The starting design is a 94-residue helical minibinder modelled against the DNA-binding protein Tfx from Methanothrix.

Target sequence: MTGRPLSRSSFLTERQVQVLKMRIAGCSQEEIARQLGTTRANVAILEKRARQNIERARTTVQIWKEIQAPVAVVLPAGTDLFEIPARIFQEADARGVRIPLTSVDLVVQLREKAPHLFHKRVLERSTEVRVTLQGEVLVN

Starting design: NEEEEEEEEIYDQYIEKLKELRRYLRENGADENLIRIIEILIRAVKIFKEIGGGNIKDETQFLVEHIKERFEYLGIDDELAKAIVEFFIAMINQ

This is the structural model for those sequences.
């Protein structure tokens, strides 16, 4: 894999990756500017654009996962966690789709991905839950 | 809250038995997919413990159903699936 940087296959340029690495290492923008032979203002622009590119890529992947998710249910506040799988399976049946998850998979993914939405077993606010054909639970 | 502490100890015992099963399976070269099934069961019991006030028998049935369905989905031999479920049940009822 020599000679082919990962930035060639991503939305981040090599310069942007370099700036992000130095920021994670604790370098200030001014220190980075000195090391790269540029201005602090230019480093700030590079970092801002890099972080925007990261967010756009994250959003793109999320949208694609949601497009692929054939099962979606809106669960009202007050819904019991252990009743959620039945509602998801009812929607899957209505759409003629088989999802590769069990009730336990659904309960675990919901509680792990969105624990803040529950008080004990009870959903605290209206929530949309989607499930992909690959068995990924997406909570908005 | 002596009742709540006793309930938490029961869940901790279930978690320990599942970890023992995971260790046993790893030491015997079990397929990674089988190890993942045990790991999801450990996570499920931890959730049951956090919620509290549940019916352990009903929660155990969720665990057994998960094991059976995942084995069928993965195409794991029915005899192997039965043996592992019986081993898990025996460990829980000990």
């Amino acid at each position: 894999m020599t000679g082919r940087p990962l930035s060639r296959s991503s939305f981040l340029t090599e310069r942007q990756v370099q700036v992000l690495k130095m920021r994670i290492a604790g370098c200030s923008q001014e220190e980075i500017a000195r090391q790269l032979g540029t201005t602090r203002a230019n480093v700030a622009i590079l970092e801002k654009r890099a972080r925007q590119n990261i967010e756009r890529a994250r959003t793109t992947v999320q949208i694609w996962k949601e497009i692929q998710a054939p099962v979606a249910v809106v669960l009202p506040a007050g819904t019991d966690l252990f009743e959620i799988p039945a509602r998801i399976f009812q929607e899957a049946d209505a759409r003629g789709v088989r999802i590769p998850l069990t009730s336990v998979d659904l309960v675990v993914q919901l509680r792990e991905k969105a624990p803040h939405l529950f008080h004990k077993r009870v959903l605290e606010r209206s929530t949309e839950v989607r499930v992909t054909l690959q068995g990924e639970v997406l909570v908005n | 809250n002596e009742e709540e502490e006793e309930e938490e100890e029961i869940y901790d015992q279930y978690i320990e038995k599942l970890k023992e099963l995971r260790r046993y399976l790893r030491e015997n070269g079990a397929d990674e997919n089988l190890i993942r099934i045990i790991e999801i069961l450990i996570r499920a019991v931890k959730i049951f413990k956090e919620i509290g006030g549940g019916n352990i028998k009903d929660e155990t049935q969720f665990l057994v159903e998960h094991i059976k369905e995942r084995f069928e989905y993965l195409g794991i031999d029915d005899e192997l699936a039965k043996a592992i479920v019986e081993f898990f049940i025996a460990m829980i009822n000990q």

The binder meets the target with its second and third helices. On helix 2, I40, R43 and I47 gather around the target's V108, while R43 and E50 form salt bridges with the target's E112 and R111, respectively. The binder's I47 also touches R111, its F48 meets the target's F82, and its I51 lies against the target loop bearing K120 and R121.

On helix 3, F62 rests against the target's S103 and V104, and H66 touches V104 while hydrogen bonding to the target's T102. Farther along, the binder's E69 and Y73 lie against the target's T102 and P100, respectively.

All structures and changes in binding described here are computed predictions, with no laboratory measurement behind them. Each design mutates the parent sequence, meaning the best sequence so far, and is compared with it.

## Design 1: I47→A

With I47→A in helix 2, predicted binding is much weaker. The isoleucine lies against the target's V108 and R111, and with alanine in its place the binder can no longer be positioned reliably. A lone methyl group probably leaves this largely nonpolar patch uncovered.

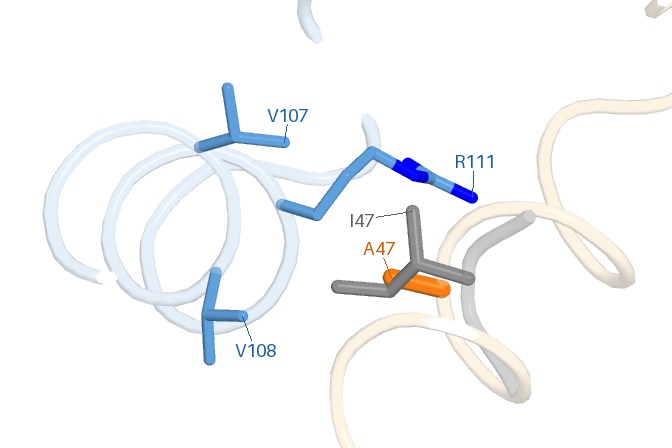
I47→A beside the target's V107, V108 and R111, with the old side chain in gray, the new one in orange and target residues in blue. Dashes in these pictures mark polar contacts in a single prediction; the discussion ignores those that don't recur across predictions.

## Design 2: I47→R

Putting a long, charged side chain at the same position, I47→R, also makes predicted binding much weaker. No dependable complex emerges. Arginine has ample bulk, but it would bring a positive charge next to the target's R111 and fit poorly against V108, so size alone seems insufficient.

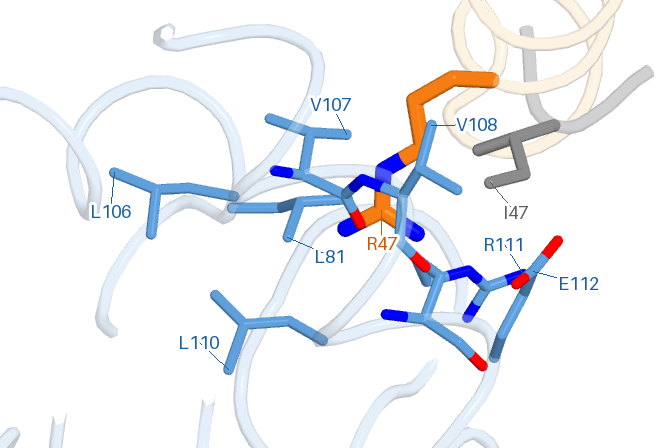
I47→R laid onto the parent's pose, among target residues including V107, V108, R111 and E112.

## Design 3: E50→Q

The mutation E50→Q in helix 2 weakens predicted binding. Glutamate forms a salt bridge with the target's R111, whereas glutamine only grazes it. Because the two side chains are nearly the same shape, the missing negative charge is the likely cause.

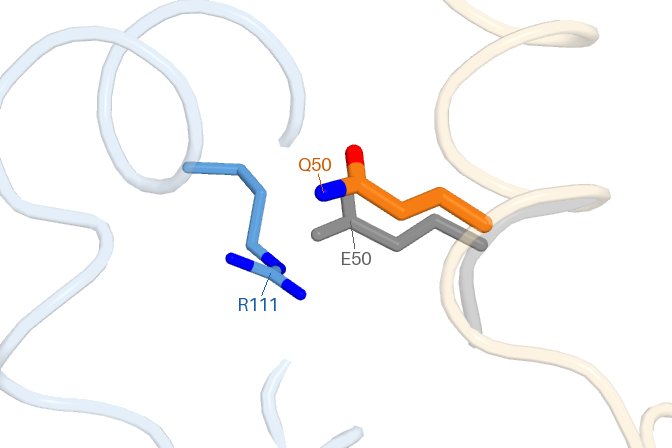
E50→Q near the target's R111.

## Design 4: H66→R

For H66→R in helix 3, predicted binding is far weaker. Histidine hydrogen bonds to the target's T102 and leans against V104, but the arginine variant finds no convincing position on the target. Although arginine can donate hydrogen bonds, it may be too long to do so where the compact ring does.

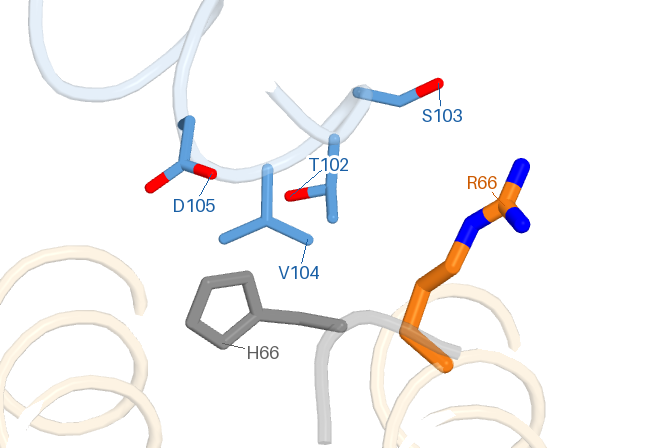
H66→R beside the target's T102, S103, V104 and D105.

## Design 5: R43→Q

Replacing the arginine in helix 2, R43→Q, gives weaker predicted binding. R43 lies along the target's V108 and ends in a salt bridge with E112. The shorter, neutral glutamine hardly reaches E112, which suggests that both length and charge are useful here.

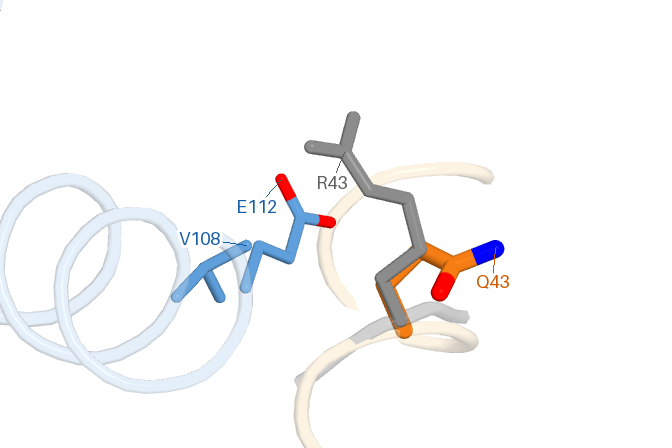
R43→Q with the target's V108 and E112.

## Design 6: E69→F

The helix 3 mutation E69→F leaves predicted binding about the same. Phenylalanine keeps the glutamate's contact with the target's T102 and extends to P100. Elsewhere, the binder's F62 trades the target's V104 for F82, and its I40 and R43 come away from V108. The gains and losses may offset each other, and the mutation is not kept.

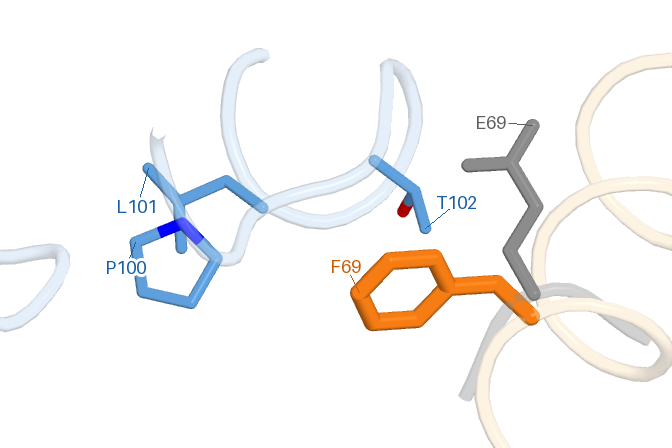
E69→F next to the target's P100, L101 and T102.

## Design 7: I47→V

Predicted binding is weaker with I47→V. Valine, one carbon smaller than isoleucine, still touches the target's R111 but no longer reaches V108, and the binder's I40 also loses V108. The penalty is milder than with alanine or arginine, consistent with a site that needs a nonpolar side chain large enough to span both target residues.

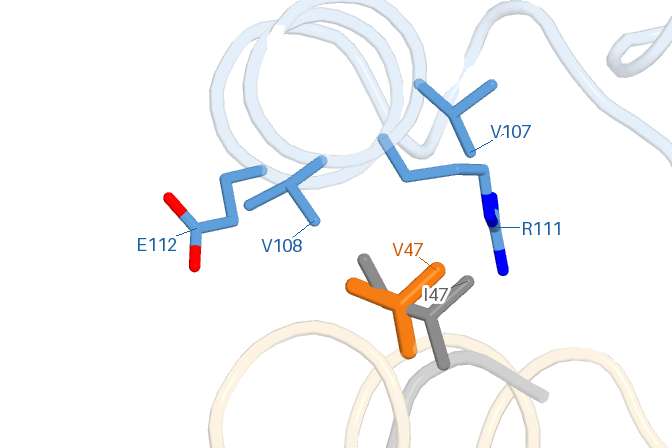
I47→V facing the target's V107, V108, R111 and E112.

## Design 8: H66→L

With H66→L, predicted binding becomes much weaker, and the binder's placement is uncertain. Leucine could in principle cover the target's V104, but its side chain cannot hydrogen bond to T102. Taken with the arginine result, this suggests that the position needs a polar group held in a particular geometry.

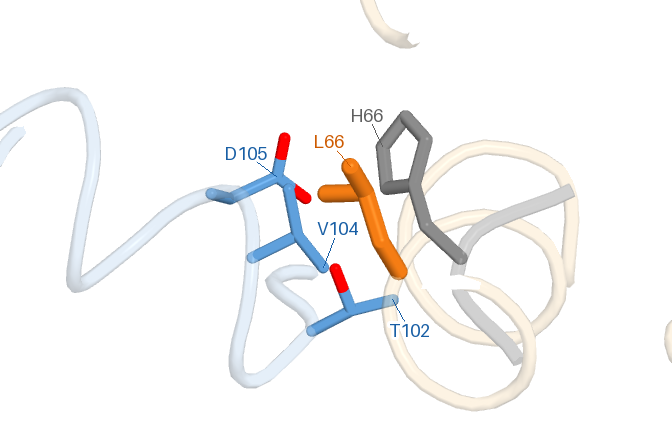
H66→L laid onto the parent's pose, near the target's T102, V104 and D105.

## Design 9: A44→Y

Enlarging a small residue in helix 2, A44→Y, weakens predicted binding. Alanine only brushes the target's V104 and V108, while tyrosine presses against both and hydrogen bonds to D105. Contacts also appear elsewhere, including a salt bridge from the binder's D58 to the target's R121.

However, the binder's I40 and R43 lose V108, and its I51 loses the target's K120. The ring may crowd a space suited to a small residue, although the contacts alone do not settle why the balance is unfavorable.

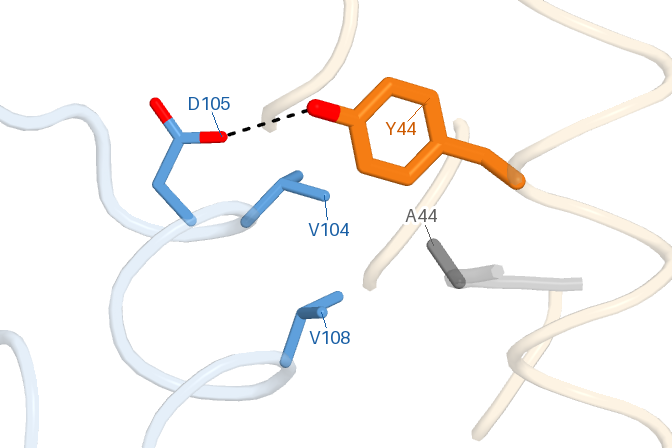
A44→Y among the target's V104, D105 and V108.

## Design 10: Y73→R

The mutation Y73→R in helix 3 gives stronger predicted binding. Tyrosine simply rests against the target's P100, whereas arginine keeps that contact and adds a hydrogen bond to the proline's backbone. A flexible hydrogen bond donor plausibly suits a loop with an available carbonyl oxygen. The gain comes even though the binder's I40 loses the target's V108, so that contact seems dispensable. This design becomes the parent sequence.

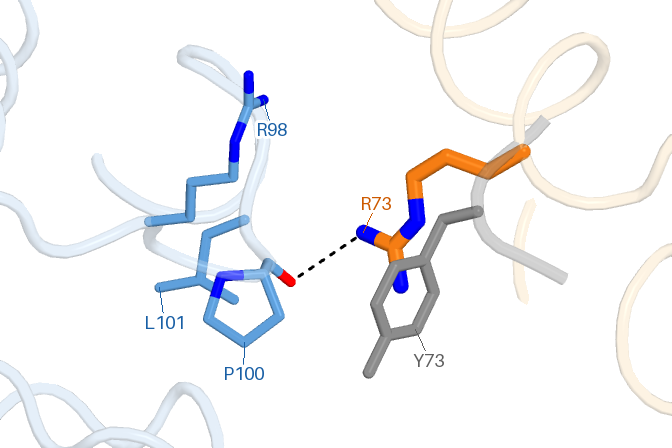
Y73→R beside the target's R98, P100 and L101.

## Design 11: I89→V

Predicted binding is essentially unchanged by I89→V. The position lies in helix 4, and neither side chain makes lasting contact with the target. The same trimming that is costly at position 47 thus appears to matter little away from the interface. The parent sequence keeps I89.

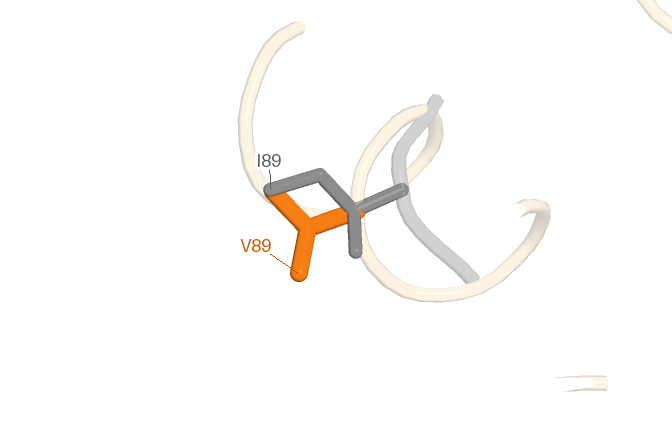
I89→V, with no target residue close enough to be drawn.

## Design 12: I51→V

In helix 2, I51→V makes no clear difference to predicted binding. Valine retains the isoleucine's contacts with the target's K120 and R121 and adds F82 and R111. The binder's E50 regains a salt bridge to R111 that the parent lacks, and its G53 backbone hydrogen bonds to R121.

On helix 3, meanwhile, F62 and L63 lose the target's V104, and R73 no longer lies against P100. Contact seems to be redistributed without net benefit, and the mutation is not carried forward.

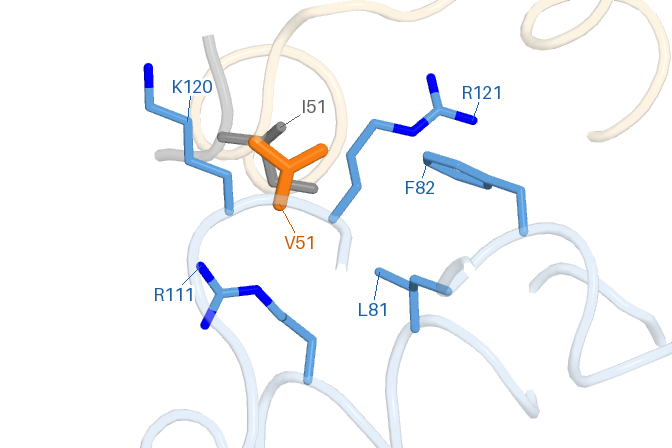
I51→V among the target's L81, F82, R111, K120 and R121.

## Design 13: H66→E

An acidic replacement, H66→E, leaves predicted binding far weaker. In the parent sequence, histidine touches the target's T102 and V104 and hydrogen bonds to T102, but glutamate yields no trustworthy arrangement of the complex. Its charge may be unwelcome near the target's D105. Since positive, nonpolar and negative replacements all fare poorly, the broader inference is that histidine's combination of ring shape and hydrogen bonding is hard to replace.

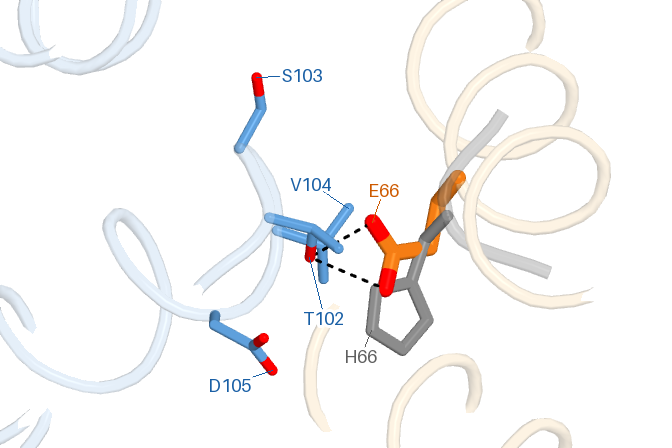
H66→E near the target's T102, S103, V104 and D105.

## Design 14: R43→S

Shortening the arginine with R43→S greatly weakens predicted binding, and the binder has no well-defined position. Serine is presumably too short to cover the target's V108 and has no charge to pair with E112. The drop exceeds that seen with glutamine in the earlier parent, again pointing to a need for reach as well as charge.

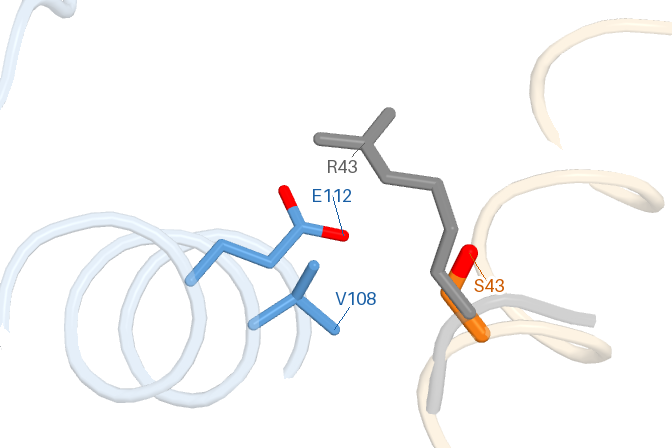
R43→S opposite the target's V108 and E112.

## Design 15: E59→A

Predicted binding is stronger with E59→A in helix 3. The glutamate has no consistent partner on the target, but alanine sits against the target's F82. The binder's N55 and D58 now touch that ring too, and its F48 reaches the target's V107. In exchange, the binder's R43 loses the target's V108, and F62 and L63 lose V104.

Removing a larger, charged side chain probably lets this end of the helix settle against the aromatic ring. The mutation joins Y73→R in the parent sequence.

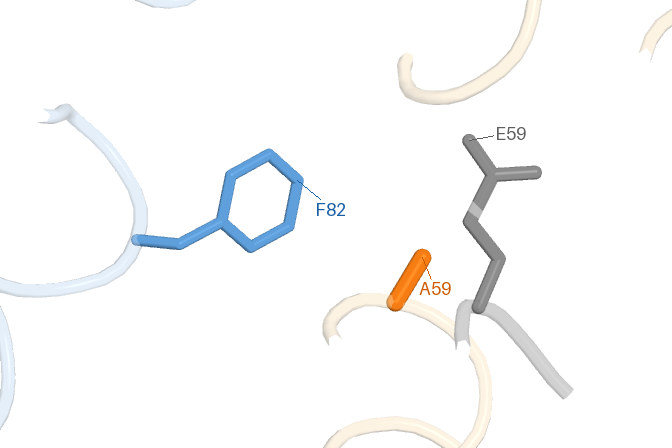
E59→A beside the target's F82.

## Design 16: F48→I

The helix 2 mutation F48→I makes predicted binding much weaker. Phenylalanine spans the target's F82 and V107, while isoleucine touches only F82. The binder's N55 and D58 also leave F82, and D58 loses its salt bridge with the target's R121. Contacts gained with the target's T102, V104 and V108 do not compensate. The broad ring likely supports the whole cluster around F82, so the parent sequence keeps it.

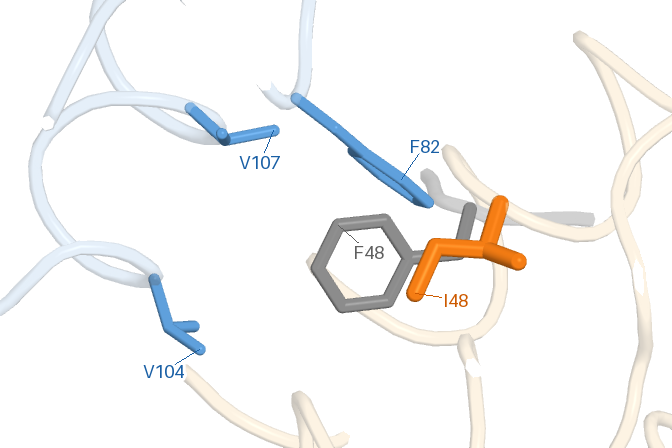
F48→I with the target's F82, V104 and V107.

## Design 17: F62→W

With the larger ring of F62→W in helix 3, predicted binding is far weaker. Phenylalanine nestles among the target's F82, P85, S103 and V107. Tryptophan gives up P85 but gains V104 and a hydrogen bond to the backbone of F82, and the binder's I40 and R43 return to the target's V108.

As in the previous design, though, the binder's F48 site loses the target's V107, and N55 and D58 leave F82. The extra bulk may pry this cluster apart, at a cost the new hydrogen bond cannot repay. The mutation is not kept.

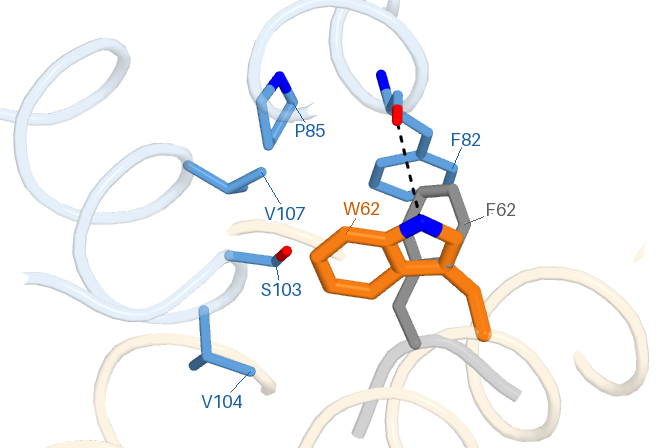
F62→W with the parent binder laid onto the new pose, among the target's F82, P85, S103, V104 and V107.

## The resulting design

The best design overall carries E59→A + Y73→R. Its predicted binding is much stronger than that of the starting design, and its interface is modelled with confidence.

Final sequence: NEEEEEEEEIYDQYIEKLKELRRYLRENGADENLIRIIEILIRAVKIFKEIGGGNIKDATQFLVEHIKERFERLGIDDELAKAIVEFFIAMINQ

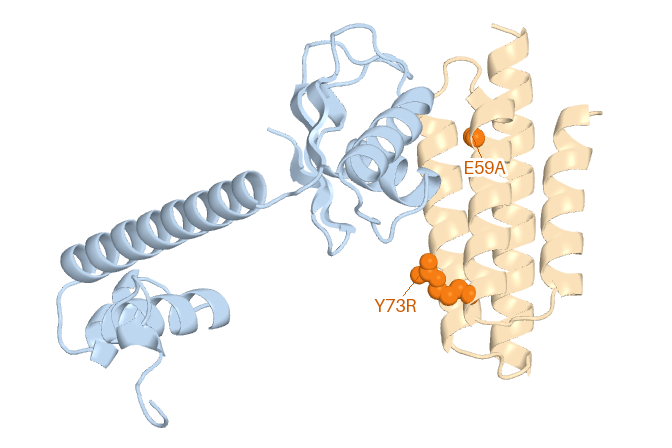
The whole final complex, with the target in pale blue, the binder in pale orange and the mutated side chains A59 and R73 as orange spheres.

## What this target wants from a binder

The predictions favor close-fitting nonpolar side chains at the center. Binder position 47 suits isoleucine, spanning the target's V108 and R111. Phenylalanines at 48 and 62 cover the target's F82 and V107, and alanine at 59 appears to let the binder approach F82 closely. Position 51 accepts isoleucine or valine against the target's K120 and R121.

Among the polar positions, the predictions favor H66 for its hydrogen bond to the target's T102 and R43 for its salt bridge to E112. They also prefer glutamate to glutamine at 50 and arginine to tyrosine at 73, although neither residue holds a steady target contact in the final model, so those explanations are less certain. That model also has salt bridges from the binder's E4, D58 and R70 to the target's K120, R121 and D105, respectively, none of them tested by mutating these residues.

The changes to avoid, on these predictions, are shrinking or charging position 47, replacing H66, shortening or neutralizing R43, trading F48 for a smaller side chain, and adding bulk at 44 or 62. An added contact or hydrogen bond is not enough by itself, and seems to help only when the neighboring side chains still fit.